Mutating a nanobody against a ParE-like toxin domain

The target is a ParE-like toxin domain-containing protein from the PVC group of bacteria.

Target sequence: MTSHALKSFWKCYDKLPAHIQKLADKNFALFKGNPWHPSLGFSKKGEIYTVEIGRSYRALARERNGHYYWFWIGTHEEYNKFQF

Starting nanobody, numbered sequentially along its chain: QVQLVESGGGSVQAGGSLRLSCAASGRLFFLEAAAWFRQAPGKERENVAVIRWDGGSTYYAESVKGRFTISRDNAKNTVYLQMNSLKPEDTAVYYCAALRSDLDGITDPENYDYWGQGTQVTVSS

Backbone model:
């Protein structure tokens, strides 16, 4: 599974606590190997794909031509306010 | 953090060969590309070669095409630059760099997020 990260993703990522950054790294490595790994909670809402980063964080992507472009990562509370 | 450590620089006569290595460590997920740049005294840093992290597609500056080869060993997280048919104008400090963001300007040093310390290559006539 081919993934890319946009500059907007990295701006969000750089603000995360270090332990969440590590968990994100682990989960994106799992996504590359198997996006359906049970711990990822990979799903689509509208045109946006999501994965879980622990209980409290989510990452968002758009898909084009079989490639995933991750544009945001943040708290589950921020995610709940997102308009899909 | 990503750390990049170059090795393999040195002095050679024109026509000789060198192989540079760049060992990458740290948080390596999502690396988009690795590249070699070089900077001669009084000149701007310029791209030499780029290799995409996934798929391994490559780009070369016109001045090195056919003489230099960039490659990557996934198991060792190491990027190489094989430099053949070296010329005095190849004399420079060579830098390994890594790009984490998806973007179009893969030859622009300002877009690269991580840099090694550099290794000197000197080619005498």

Every structure and outcome described here comes from computation, not from measurement.

1. Predicted binding under R27P/F29L, both in CDR1, is severely impaired. In the parent sequence, R27 forms a salt bridge with target D25, and F29 rests against target D25 and F28. The candidate cannot be placed reliably on the target. Proline removes the charge and restricts the backbone, while leucine removes an aromatic ring, and either could be responsible.

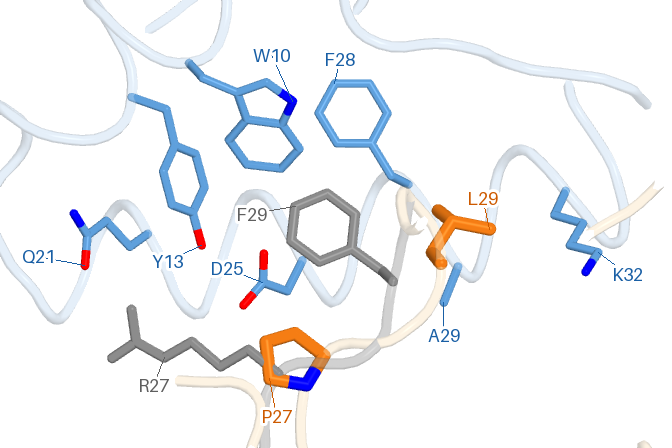
R27P/F29L near target D25 and F28, with old side chains in gray, new ones in orange and target residues in blue. Here and below, any dashes link polar atoms that lie close in one sampled model; only those that persist from model to model count as bonds in the text.

2. For S101N in CDR3, predicted binding is much lower. The binder's serine only grazes target A5, K7 and W10, yet with asparagine no dependable model of the complex emerges. A lightly contacting residue may still sit where a larger one fits poorly.

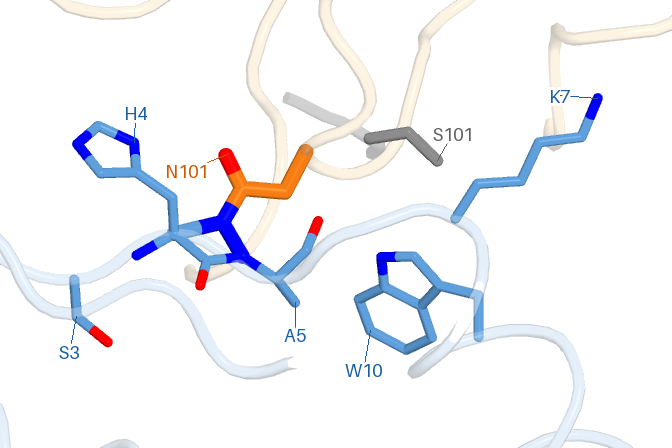
S101N beside target A5, K7 and W10.

3. With E32A introduced in CDR1, the modelled affinity falls. The binder's glutamate donates or accepts a hydrogen bond at target H4, which a methyl group cannot do. Losing this bond is a plausible cause, although the candidate's position on the target is uncertain.

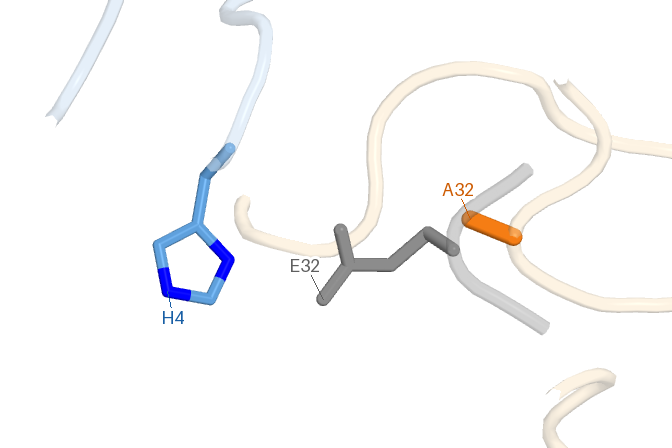
E32A beside target H4.

4. Predicted binding under D54Y in CDR2 is preserved. The aspartate hardly reaches target K32, whereas tyrosine hydrogen-bonds to it and lies against target T2. Binder F30 and E32 also gain packing against target H4. These additions bring no clear benefit, and the mutation is not kept.

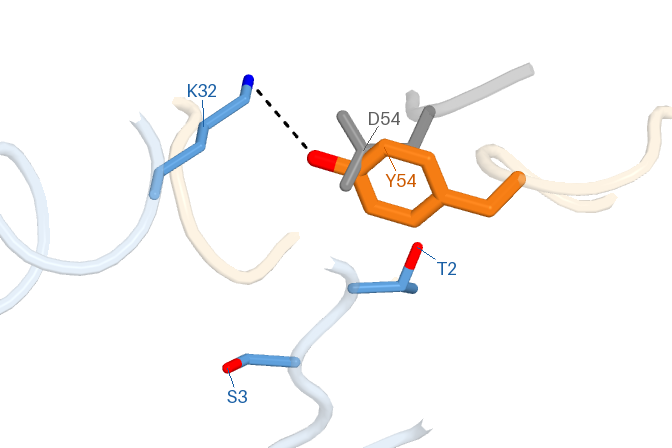
D54Y near target T2, S3 and K32.

5. For R27F/G105D, predicted binding is higher. In CDR1, phenylalanine gives up the salt bridge to target D25 but still packs there and also reaches target F28, an aromatic partner suited to its ring. Binder F29 gains contact with target S3, and binder F30 with target H4. Position 105 in CDR3 makes no lasting contact before or after. Better CDR1 packing is a reasonable explanation, but an indirect effect of G105D cannot be excluded. This candidate becomes the parent sequence.

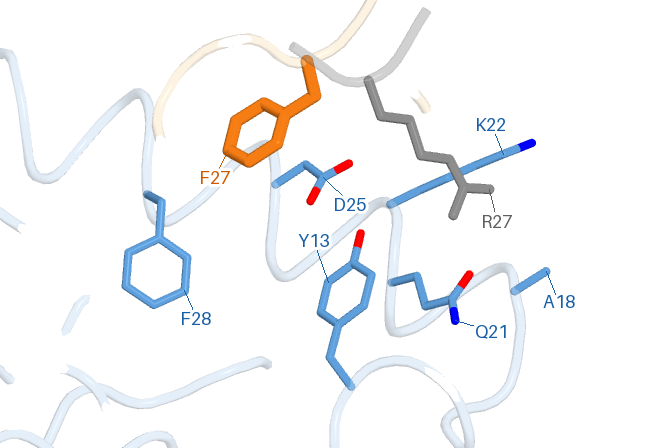
R27F near target D25 and F28.

6. With E32D/R100H introduced, the computed affinity falls sharply. Binder E32 packs against and hydrogen-bonds to target H4. In CDR3, R100 lies against target W10, makes a backbone hydrogen bond with it, and forms a salt bridge with target D14. Both replacements are shorter, and histidine is mostly uncharged, so both polar side-chain links may suffer. Without a trustworthy model of the complex, their effects cannot be separated.

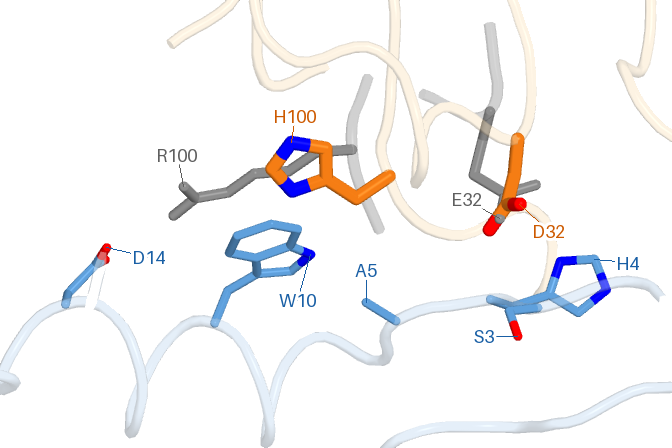
E32D/R100H near target H4, W10 and D14.

7. Predicted binding under D102Y in CDR3 is improved. In the parent sequence, the aspartate packs against target H4 and pairs with target A5 through a backbone-to-backbone hydrogen bond. Tyrosine keeps both and adds target L6 and Y69, which the aspartate also touches in the starting design. A broad ring probably suits these largely aromatic and aliphatic neighbours better than a carboxylate. The parent sequence now carries R27F/D102Y/G105D.

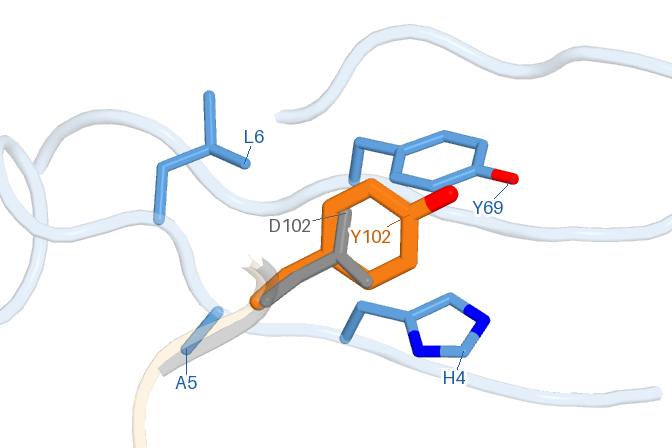
D102Y among target H4, A5, L6 and Y69.

8. For F27Y/E32Y, predicted binding is much lower. The first mutation adds a hydroxyl to the ring lying against target D25, and the second puts a bulky ring in place of the glutamate bonded to target H4. No convincing bound arrangement is found. Disruption at H4 would agree with E32A, but either tyrosine could contribute.

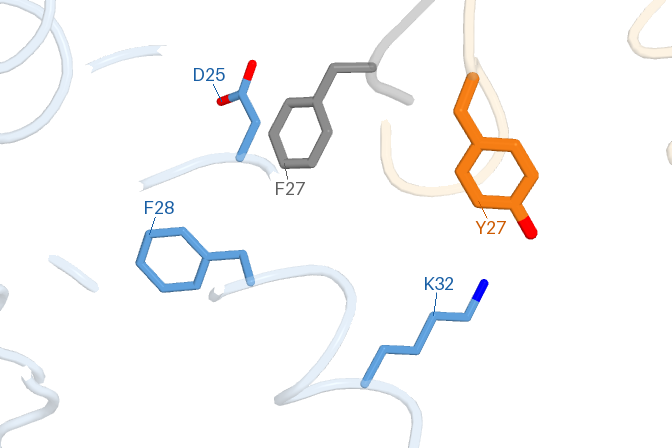
F27Y, laid onto the parent sequence's pose, near target D25, F28 and K32.

9. With F27Y/S101N introduced, the modelled affinity falls steeply. Binder Y27 still packs against target D25, and N101 only brushes target A5, L6, K7 and W10. Target K7, however, loses both its packing with binder L103 and its hydrogen bond with binder N111. Since S101N alone is damaging in candidate 2, it is the likelier cause.

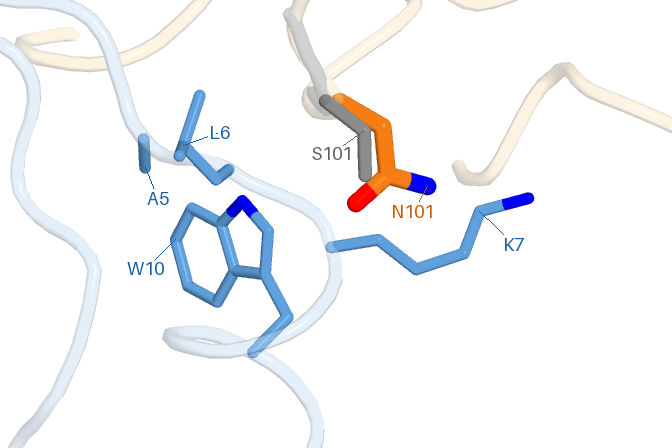
S101N beside target A5, L6, K7 and W10.

10. Predicted binding under S101Y is impaired. Unlike the serine, tyrosine packs firmly against target L6, K7 and W10, and binder D54 gains contact with target T2. Yet binder L103 and N111 again lose their hold on target K7. The ring seems to make its own contacts at the expense of the rest of CDR3.

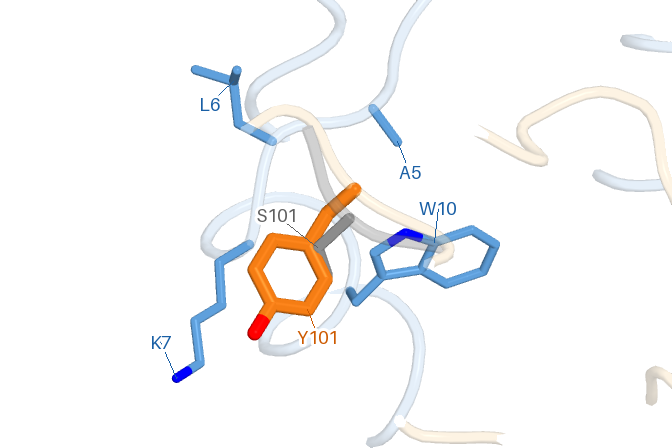
S101Y against target L6, K7 and W10.

11. For F29L/F30D, predicted binding is far lower. Binder F29 packs against target S3, F28 and K32, while F30 nestles among target S3, H4, A5, F9, W10, F28 and W70. The candidate has no reliable docked structure. Burying a carboxylate among so many aromatic rings should be costly, although F29L, shared with candidate 1, may also do harm.

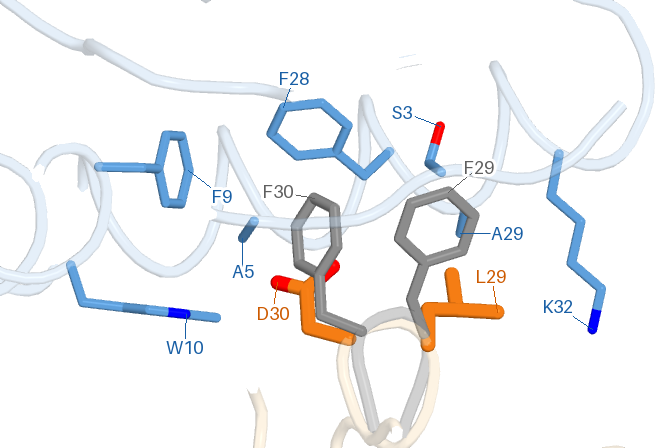
F29L/F30D, laid onto the parent sequence's pose, near target F9, W10, F28 and K32.

12. With Y102I/N111Y introduced in CDR3, the computed affinity falls. Isoleucine retains the packing against target H4, L6 and Y69 and the backbone bond to target A5. Tyrosine at binder position 111 loses the hydrogen bond to target K7 and scarcely meets that residue. The cost could come from this loss, from the smaller surface of isoleucine, or from both.

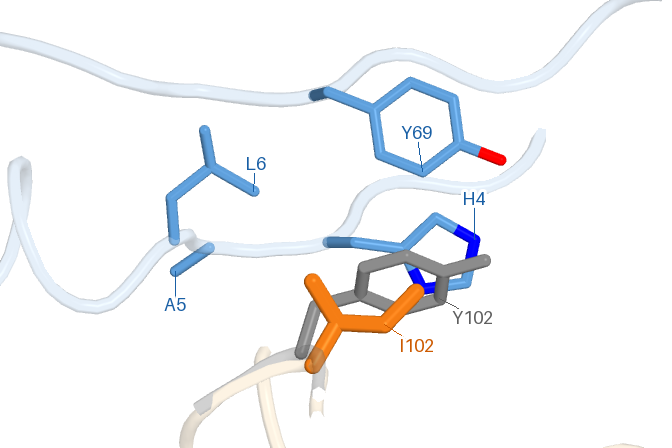
Y102I among target H4, A5, L6 and Y69.

13. Predicted binding under R100S is severely impaired. Serine keeps the packing and backbone hydrogen bond with target W10, but is too short and lacks the charge to form a salt bridge with target D14. The bond from binder N111 to target K7 also disappears. The result suggests that the arginine's reach and positive charge matter greatly.

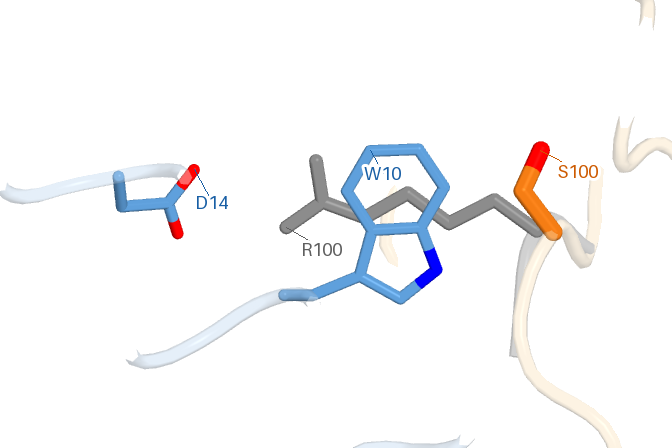
R100S near target W10 and D14.

14. For S101F, predicted binding is much lower. Phenylalanine presses against target L6, K7 and W10, where serine makes only light contact. Binder Y102 loses target L6, and binder L103 and N111 lose target K7. Asparagine, tyrosine and phenylalanine differ in polarity but are all larger than serine, which points to crowding. The contacts do not fully explain why tyrosine costs least.

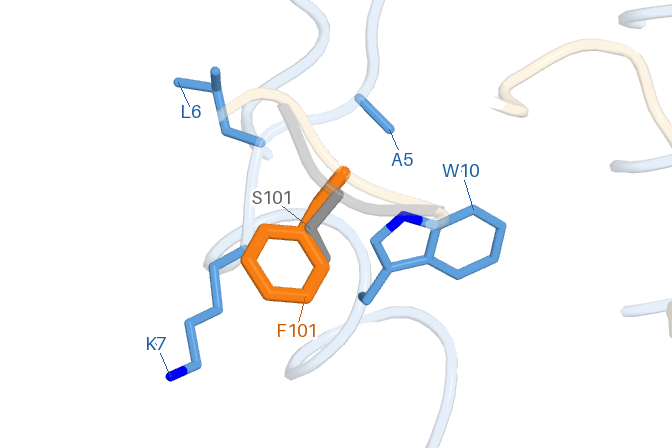
S101F against target L6, K7 and W10.

15. With D54L introduced, the modelled affinity holds steady. Aspartate and leucine alike only skim target T2. Together with D54Y, this suggests that the position lies at the rim of the interface, where its chemistry matters little. The parent sequence is unchanged.

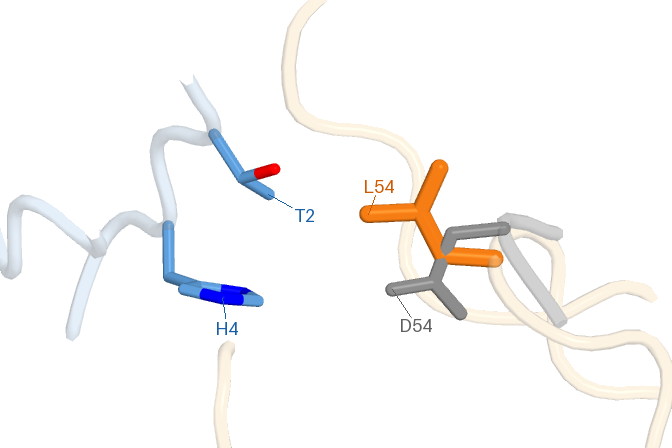
D54L near target T2 and H4.

16. Predicted binding under F30L is preserved. Leucine keeps contact with target S3, F9, W10 and F28 but no longer reaches target H4, A5 or W70. Binder F29 shifts from target S3 and F28 toward target A29, and binder N111 loses its bond to target K7, so that bond appears dispensable here. A smaller hydrophobic side chain seems sufficient in this pocket, but offers no gain and is not kept.

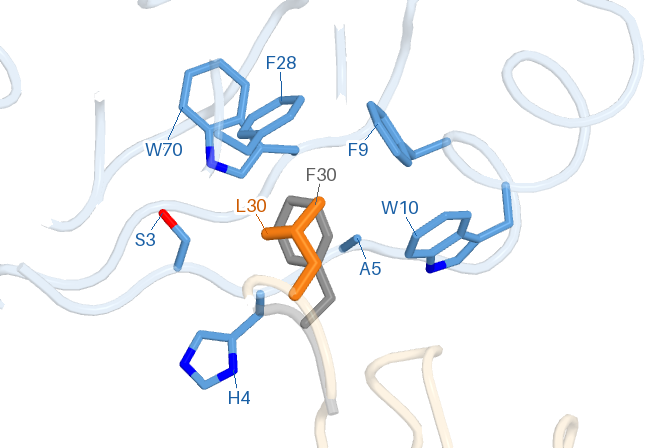
F30L among target S3, F9, W10, F28 and W70.

17. For F27G, predicted binding is lower. Glycine has no side chain to lay against target D25 and makes no persistent contact. Binder F29 moves onto target D25 and leaves target S3 and K32, while binder N111 loses its bond to target K7. The ring at position 27 probably helps hold CDR1 in place as well as touching the target.

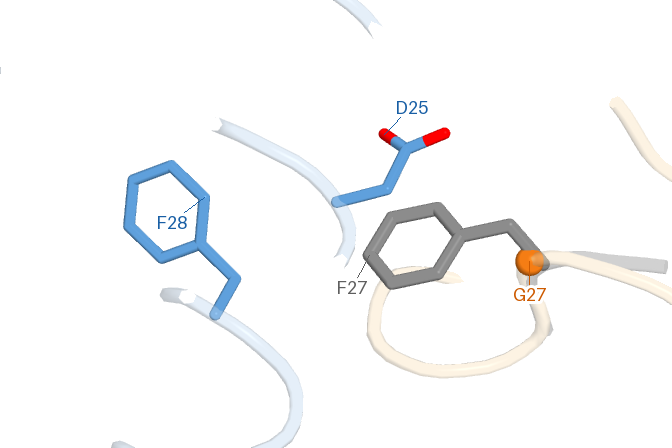
F27G near target D25 and F28.

The best design is candidate 7, which carries R27F/D102Y/G105D. Its interface is modelled with confidence, and its predicted binding is far better than that of the starting nanobody.

Final sequence: QVQLVESGGGSVQAGGSLRLSCAASGFLFFLEAAAWFRQAPGKERENVAVIRWDGGSTYYAESVKGRFTISRDNAKNTVYLQMNSLKPEDTAVYYCAALRSYLDDITDPENYDYWGQGTQVTVSS

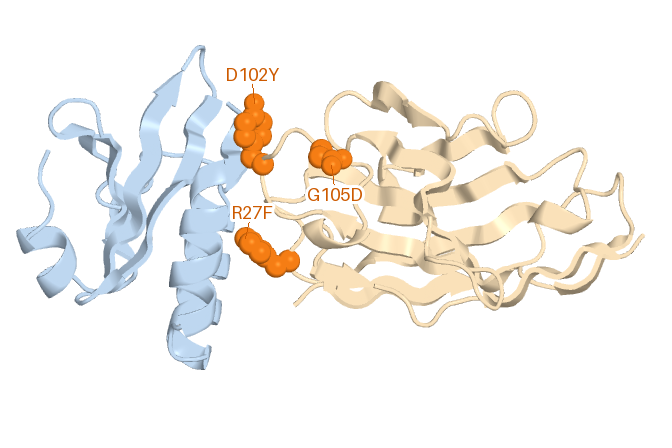
The final complex, with the target in pale blue, the binder in pale orange and the side chains that differ from the start as orange spheres.

Against this target, the predictions favor hydrophobic packing from CDR1. Binder position 30 fills the aromatic pocket around target F9, W10 and F28, with either phenylalanine or leucine. Phenylalanine at 27, carried forward with G105D, covers target D25 without needing a salt bridge. Phenylalanine at 29, never replaced on its own, lies against target F28 and K32. Glutamate is the preferred residue among those tried at binder position 32, where it bonds to target H4.

In CDR3, the predictions favor arginine at 100 to span target W10 and D14, a small serine at 101, and tyrosine at 102 to cover target H4, L6 and Y69 while its backbone pairs with target A5. Binder L103 and N111 meet target K7, and framework Q1 bonds to target Y13. Binder position 54 tolerates varied side chains without benefit.

The changes to avoid are enlarging binder residue 101, removing the charge at 100, and stripping the side chain from 27 or 32. A charge at 30 is also suspect, though it appears only in a double mutation. An added contact is no assurance of better predicted binding, especially when neighbouring residues lose theirs.